User: How can a binder cover a helical surface where tryptophans, leucines and methionine lie among positively charged side chains? It has to bury the greasy groups while leaving the charges with water or a partner. The target is a DUF6973 domain-containing protein from Streptomyces cinereoruber, and the design is a 67-residue helical minibinder.

Target sequence: MLLATFRKGRVNNAIRHFMWQTSLTFFYGARAAKRLGDAHEWGESGTDTKIDQHNNSVARSFAVRNWWSMLRWYYSGSFWWNLRHYALVYINKVYLKTRWP

Starting binder: SKKELKELLEIFHALVAQLPINYFLYTVAVENGESPEEIKEELENVKKDIKSLKKVAKKIEKALDEL

A model of the two together, with the target as the first chain:
């Protein structure tokens, strides 16, 4: 089952994976978020899998490092907007990948 | 099997977590006035999530019946 890749663009895919894995890490912790991410990528291989695994890892690290900011965004009702914002920042800085390598 | 059920439930959880994000991104596309084609594609991603959830839910139901 290919759960993750219903998007046409690699940029849109990177945004979704970032928001998805940062939020899972925020709510459940990095270990649980990784487990769900690996289950989501199960049976996939090649370039798209490598891109997704990289971006998922970046997202988990972001959430760990920025947990207090994410908590503040959650309280202020700006949670998803800020996660999308930082996904775009990370794409522009090439911290999130839209191609491999 | 119990192992199959556990795996299906994890996949289901991942899809449920993905759905609100894809819907949010659809609302952003609409708010930003993106092209009708791009808005349609964002909506199709939400619909694909629902279709995937329905498929996995059916497999979970079957796996439960086999316990």
């Amino acid at each position: 089952m290919l759960l993750a890749t219903f998007r046409k663009g690699r940029v849109n895919n990177a945004i979704r994976h970032f928001m998805w894995q940062t939020s899972l890490t925020f709510f459940y912790g990095a270990r649980a978020a990784k487990r769900l991410g690996d289950a989501h990528e199960w049976g996939e291989s090649g370039t798209d899998t490598k891109i997704d695994q990289h971006n998922n890892s970046v997202a988990r690290s972001f959430a760990v490092r920025n947990w207090w900011s994410m908590l503040r965004w959650y309280y202020s009702g700006s949670f998803w907007w800020n996660l999308r914002h930082y996904a775009l920042v990370y794409i522009n800085k090439v911290y999130l990948k839209t191609r491999w390598p | 099997s119990k192992k199959e059920l556990k795996e299906l439930l994890e996949i289901f959880h991942a899809l449920v977590a993905q759905l609100p994000i894809n819907y949010f991104l659809y609302t952003v596309a609409v708010e930003n006035g993106e092209s009708p084609e791009e808005i349609k594609e964002e909506l199709e991603n939400v619909k694909k999530d629902i279709k995937s959830l329905k498929k996995v839910a059916k497999k979970i139901e079957k796996a439960l019946d086999e316990l």

Reply: All structures and binding outcomes here are computed, not measured. The binder starts with its first helix against the target, running from target R35 and L36, past W20 and M19, to W81 and R84. Each trial mutates the running best binder and is compared with it.

User: The first trial is L to Q at position 25, where the leucine rests against target I15, R16 and M19. What happens?

Reply: The variant is predicted to bind far worse, and it has no reliable bound arrangement. A polar amide is probably a poor substitute for leucine against these nonpolar surfaces.

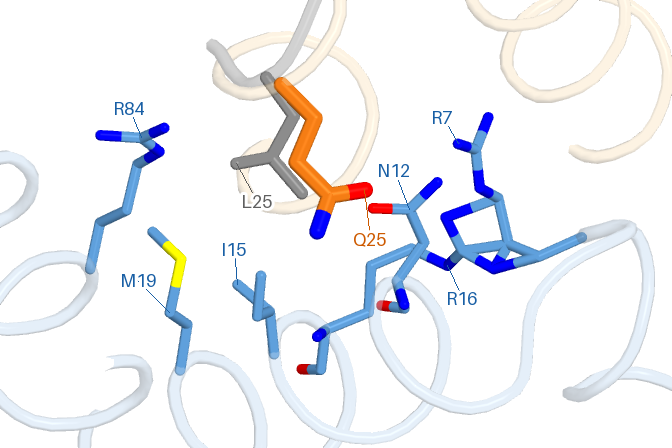
L to Q at position 25, overlaid on the earlier pose near target I15, R16 and M19, with the old side chain gray, the new one orange and target residues blue. Only one of the repeated predictions is pictured each time, with dashes for its possible hydrogen bonds; only those that persist from model to model count as bonds in the text.

User: What about A to F at position 14? The alanine touches target H40, and there is a backbone hydrogen bond with target W20.

Reply: It underperforms badly in silico. Its placement is uncertain, but a phenyl ring may well not fit where the helix comes so close to the target.

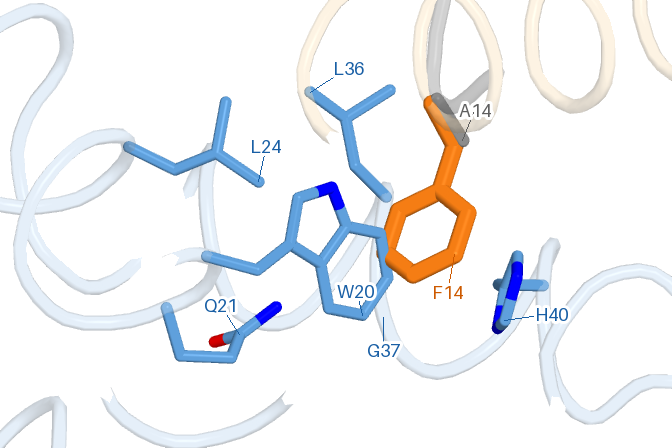
A to F at position 14, overlaid on the earlier pose near target W20, L36 and H40.

User: Next come L to F at position 15, E to R at position 41 and K to A at position 48. Binder E41 grazes target K8, and the others have no lasting contact.

Reply: Predicted binding is much worse. No dependable complex emerges, and this trial alone cannot separate the three mutations.

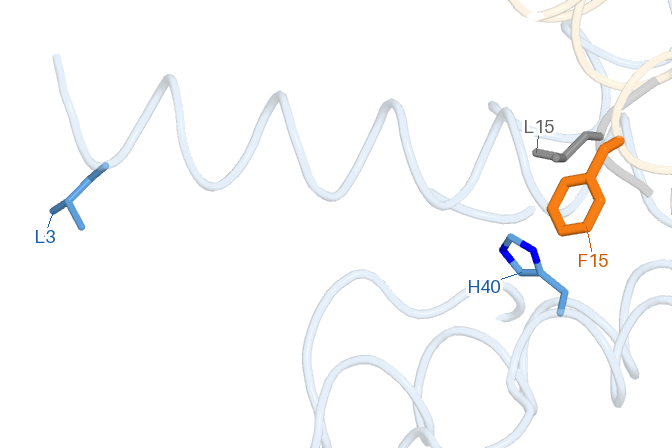
L to F at position 15, with target L3 and H40.

User: And L to F at position 15 alone, replacing that leucine with no regular partner?

Reply: This too is predicted to bind far worse, with no settled pose. It could account for the previous loss, though that does not clear the other two mutations. The contacts offer no explanation.

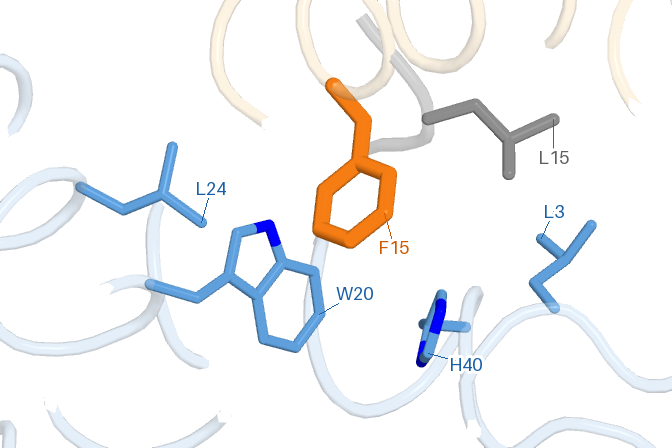
L to F at position 15, overlaid on the earlier pose near target L3, W20, L24 and H40.

User: Consider Q to M at position 18, I to Y at position 21 and N to P at position 45. Binder Q18 hydrogen-bonds to target H40, I21 lies against target M19, W20 and W80, and N45 brushes target R16.

Reply: The combination underperforms in silico and cannot be placed with confidence. Tyrosine might crowd the tryptophans, or proline might disturb the second helix, but neither effect is isolated.

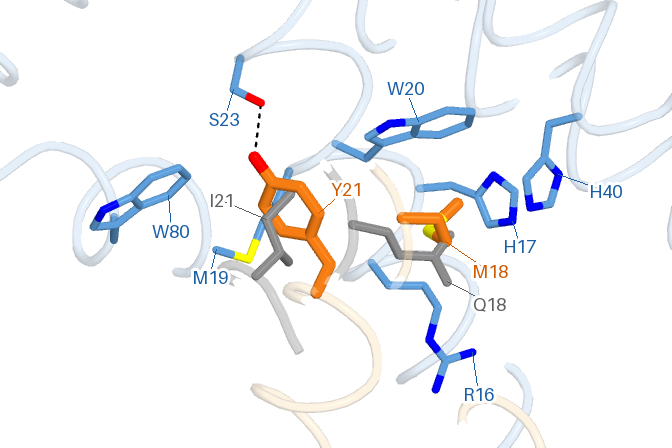
Q to M at position 18 and I to Y at position 21, with target M19, W20, H40 and W80.

User: Now take Q to F at position 18 and I to V at position 21, plus E to D at position 10. Binder E10 forms a salt bridge with target R35 and touches target L36.

Reply: This design outperforms the start by a wide margin in silico and becomes the running best. Binder F18 lies against target R16, H17, W20 and H40, V21 keeps the isoleucine's partners and adds target R16, and D10 preserves the glutamate's contacts. Binder P20 also meets target W80, while A14 leaves target H40. Broad aromatic packing in place of a hydrogen bond is a plausible reason, although the credit belongs to the set.

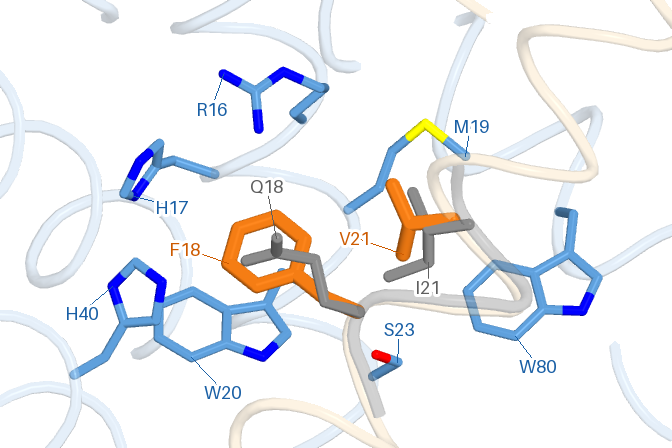
Q to F at position 18 and I to V at position 21, with target R16, H17, W20, H40 and W80.

User: How about L to H at position 25? The leucine now touches target I15, R16, M19 and R84.

Reply: The prediction is for much worse binding. Histidine hydrogen-bonds to target N12 and stays against I15 and R16, but loses M19 and R84. Binder H13 also loses its hydrogen bond to target Y28. The new polar bond apparently cannot repay the lost packing.

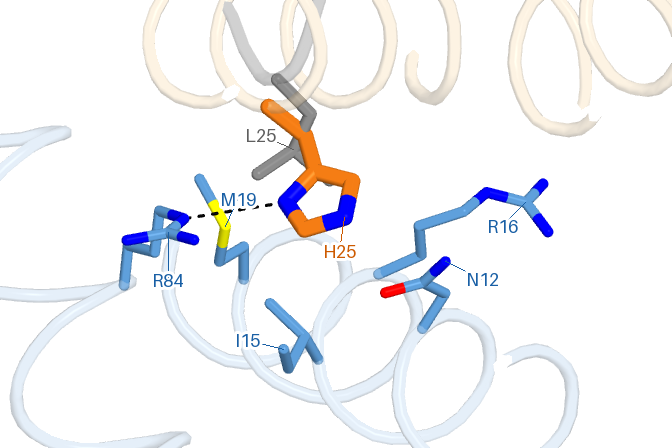
L to H at position 25, with target N12, I15, R16 and M19.

User: What does V to T at position 56 do? This second-helix valine has no persistent target contact.

Reply: It is predicted to bind better and is carried forward. Threonine swaps a methyl for a hydroxyl and likewise stays off the target, so the contacts leave the gain unexplained.

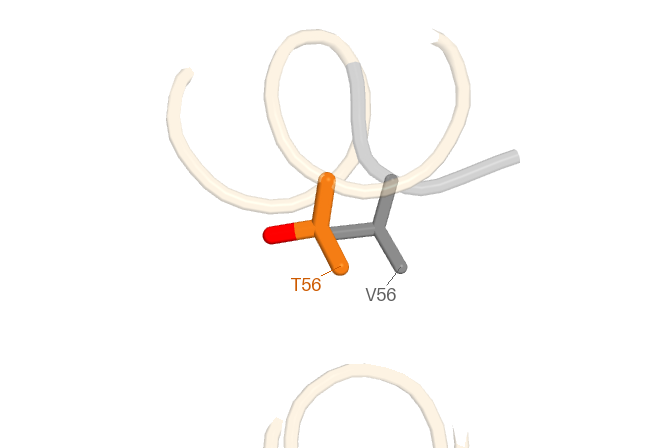
V to T at position 56, with no target residue near enough to draw.

User: Next are F to H at position 24, L to Q at position 25 and E to K at position 34. Binder F24 nestles against target M19, W80, W81 and R84, L25 covers the adjoining patch, and E34 is in a loop with no regular partner.

Reply: Together they underperform heavily in silico, leaving no trustworthy pose. Making two neighboring hydrophobic residues polar is a likely cause, and the glutamine was already costly alone.

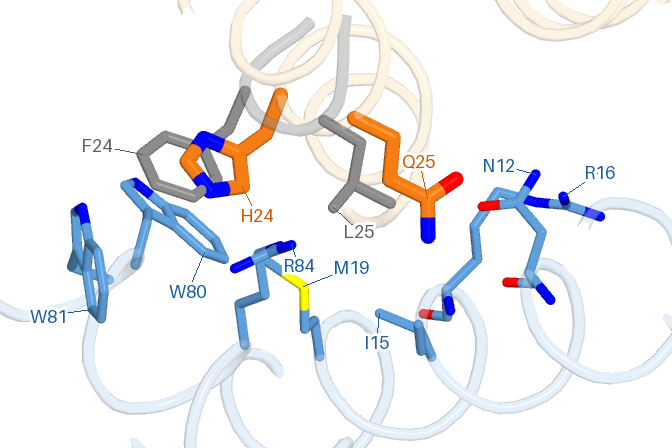
F to H at position 24 and L to Q at position 25, overlaid on the earlier pose near target M19, W80, W81 and R84.

User: And A to K at position 14? The alanine retains the backbone bond with target W20 and now touches target L36.

Reply: Binding is predicted to be far worse, and the complex is poorly defined. Lysine and phenylalanine differ chemically yet fare alike, which suggests that size is the limit here.

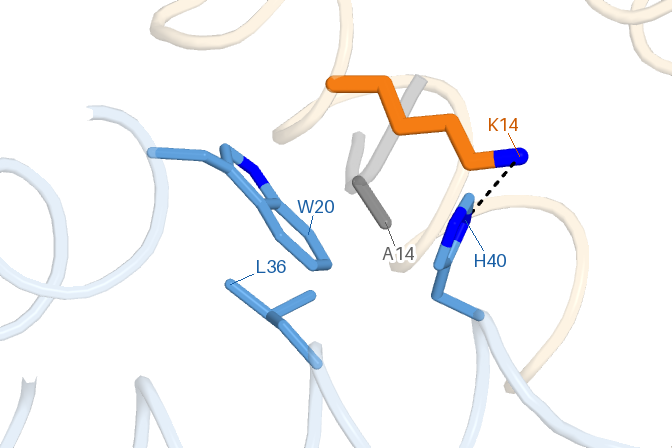
A to K at position 14, with target W20, L36 and H40.

User: What about N to D at position 22, where the asparagine only skims target R16?

Reply: The variant outperforms the running best in silico and replaces it. Aspartate forms a salt bridge with target R16. Since the side chain hardly changes size, the added negative charge probably explains the gain.

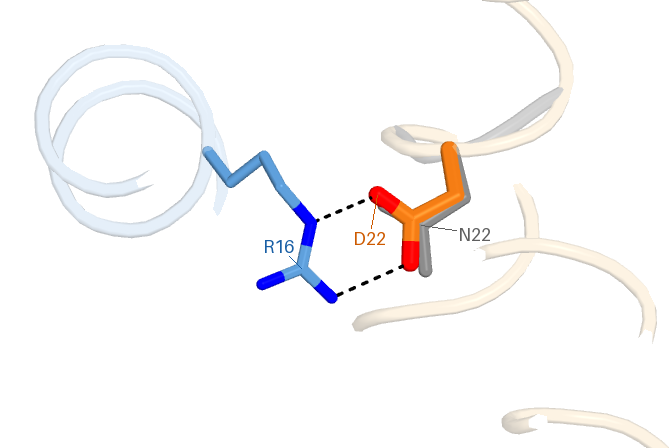
N to D at position 22, with target R16.

User: Take D to M at position 10. The aspartate pairs with the charge of target R35 and leans on target L36.

Reply: It is predicted to bind much worse. Methionine touches both residues but cannot make the salt bridge, and binder E38 loses its own bridge to target K8. Packing alone seems unable to replace the charge.

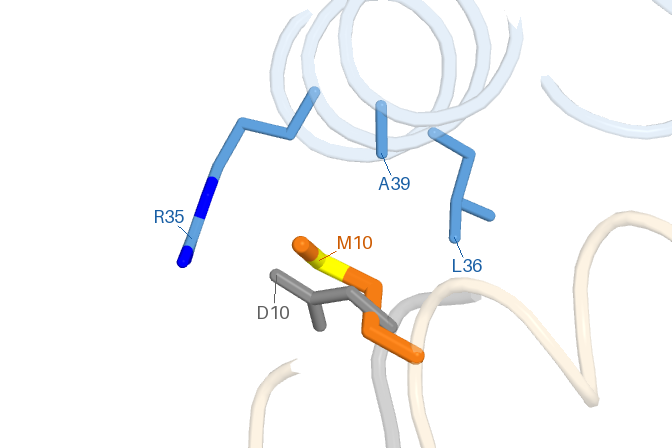
D to M at position 10, with target R35, L36 and A39.

User: What happens with E to K at position 4, early in the first helix and without a stable target contact?

Reply: Predicted binding is essentially unchanged, so the running best stays. The lysine finds no partner either, which may be why the charge reversal is tolerated. Binder E42 and N45 gain hydrogen bonds to target N12, with no evident benefit.

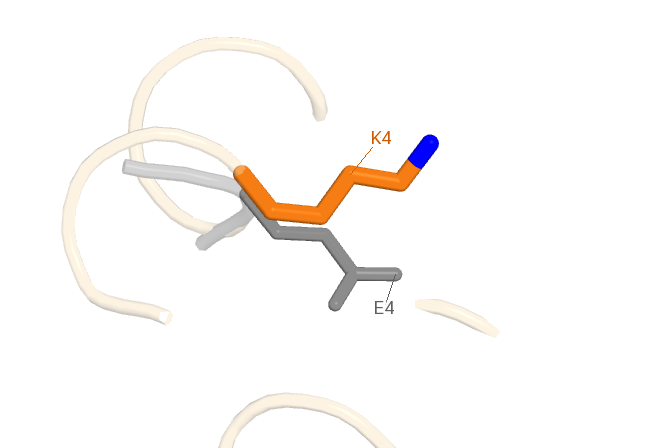
E to K at position 4, with no target residue near enough to draw.

User: And A to I at position 17, where the alanine sits against target L24?

Reply: That mutation underperforms severely in silico. No reliable pose shows why, but a larger, branched side chain may hinder the helix's close approach.

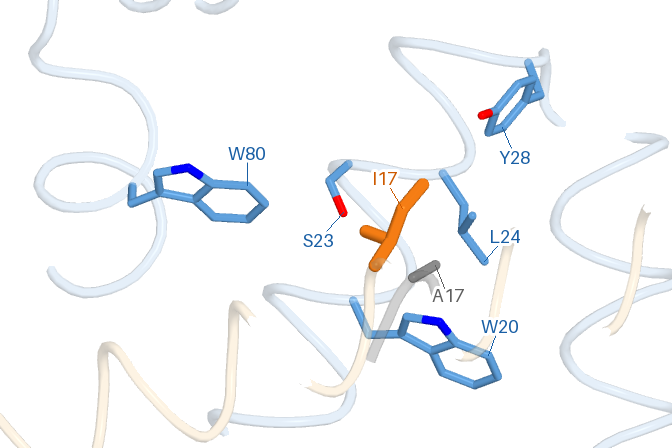
A to I at position 17, with target W20, L24 and Y28.

User: How does E to M at position 42 fare? This second-helix glutamate makes only glancing contact with target N12.

Reply: It comes out about level in silico and is not kept. Methionine rests on target N12 and binder E38 hydrogen-bonds to the same residue, while binder V21 loses target R16. These look like minor trades around the edge of the site.

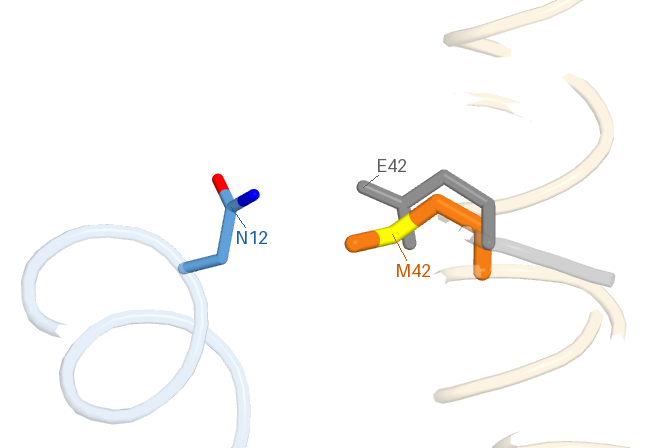
E to M at position 42, with target N12.

User: Suppose D to M at position 10 and A to I at position 17 come with E to N at position 42. The old residues meet target R35 and L36, target L24 and, faintly, target N12, respectively.

Reply: The trio is predicted to bind worse. Binder M10 touches target R35, L36 and A39 without a salt bridge, I17 touches target W20 and L24, and N42 hydrogen-bonds to target N12. Binder L15 gains target H40, but V21 loses target R16 and W20. Isoleucine can thus be accommodated, perhaps at the valine's expense, though the causes are not separable.

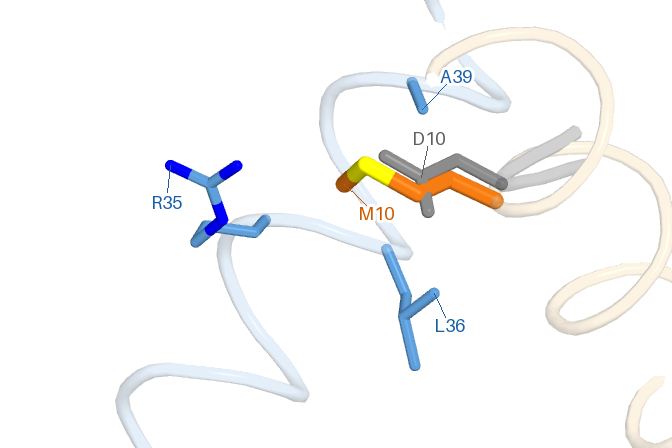
D to M at position 10, with target R35, L36 and A39.

User: What about L to F at position 25, with the leucine still against target I15, R16, M19 and R84?

Reply: It underperforms by a large margin in silico. Phenylalanine keeps the same partners, but binder V28 loses target R84 and binder N45 loses target R16. The ring may push its neighbors away. Taken with glutamine and histidine, this suggests that leucine's shape matters as well as its hydrophobicity.

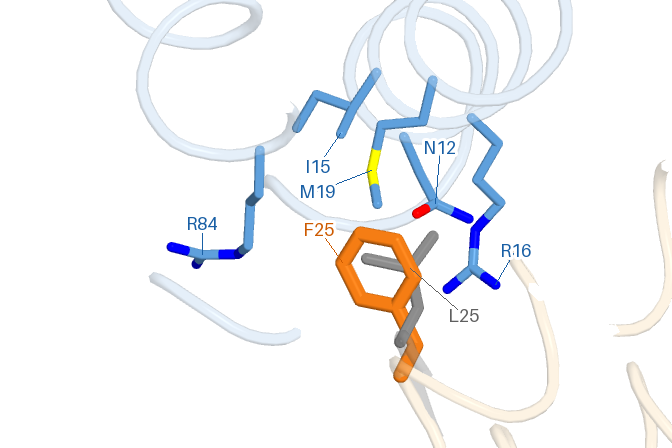
L to F at position 25, with target I15, R16, M19 and R84.

User: Now D to M at position 10 and A to I at position 17 come with E to D at position 44. The first two face target R35, L36 and L24 as before, and binder E44 has no consistent contact.

Reply: Much worse binding is predicted. Binder M10 touches target R35 and L36 without pairing charges, I17 meets target W20 and L24, and D44 stays unengaged. Binder D22 gains packing against target R16, but H13 loses target L36 and V21 again loses target W20. The missing salt bridge and crowding at position 17 may both contribute.

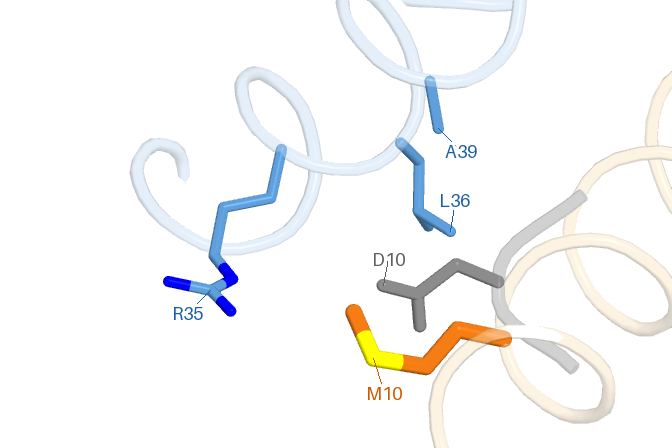
D to M at position 10, with target R35, L36 and A39.

User: What of D to E at position 10, F to Q at position 18 and T to V at position 56? Binder D10 bridges to target R35, F18 covers target R16, H17, W20 and H40, and T56 has no regular partner.

Reply: These reversions greatly underperform the running best in silico. Binder E10 keeps the salt bridge and V56 stays off the target, but Q18 only grazes target R16, W20 and H40. Binder K6 comes near the like charge of target R35, V21 loses target R16, and E42 gains a hydrogen bond to target N12. Losing the ring's packing is the likeliest cause, although position 56 has an effect of its own and the ring is not tested alone.

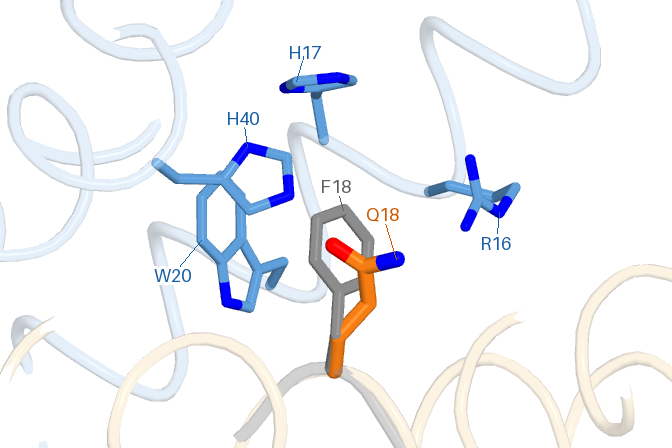
F to Q at position 18, with target R16, H17, W20 and H40.

User: Which design is best overall?

Reply: It carries E to D at position 10, Q to F at position 18, I to V at position 21, N to D at position 22 and V to T at position 56. It is predicted to bind far better than the start, with a confidently modelled interface.

Final binder: SKKELKELLDIFHALVAFLPVDYFLYTVAVENGESPEEIKEELENVKKDIKSLKKTAKKIEKALDEL

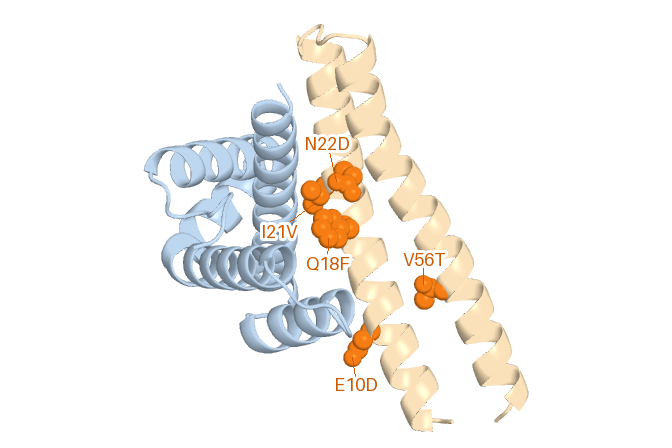
The whole final complex, with the target pale blue, the binder pale orange and side chains that differ from the start as orange spheres.

User: What does this target want from a binder?

Reply: The predictions favor a helix with a closely fitted hydrophobic face. Binder F18 spreads an aromatic ring over target R16, H17, W20 and H40, and a compact V21 meets target M19, W20 and W80, although their benefit appears only in combination. Binder L25 fits against target I15 and M19, while F24 and V28 cover target W81 and R84. Binder H13 adds a hydrogen bond to target Y28.

They also favor acidic side chains opposite the positive charges, with binder D10, D22 and E38 pairing with target R35, R16 and K8, respectively. Binder positions 14 and 17 do best as small alanines, and leucine at 15 and threonine at 56 are preferred for reasons the contacts do not reveal.

The predictions argue against bulk at binder positions 14 and 17, losing the charge at 10, and a polar or aromatic replacement for the leucine at 25.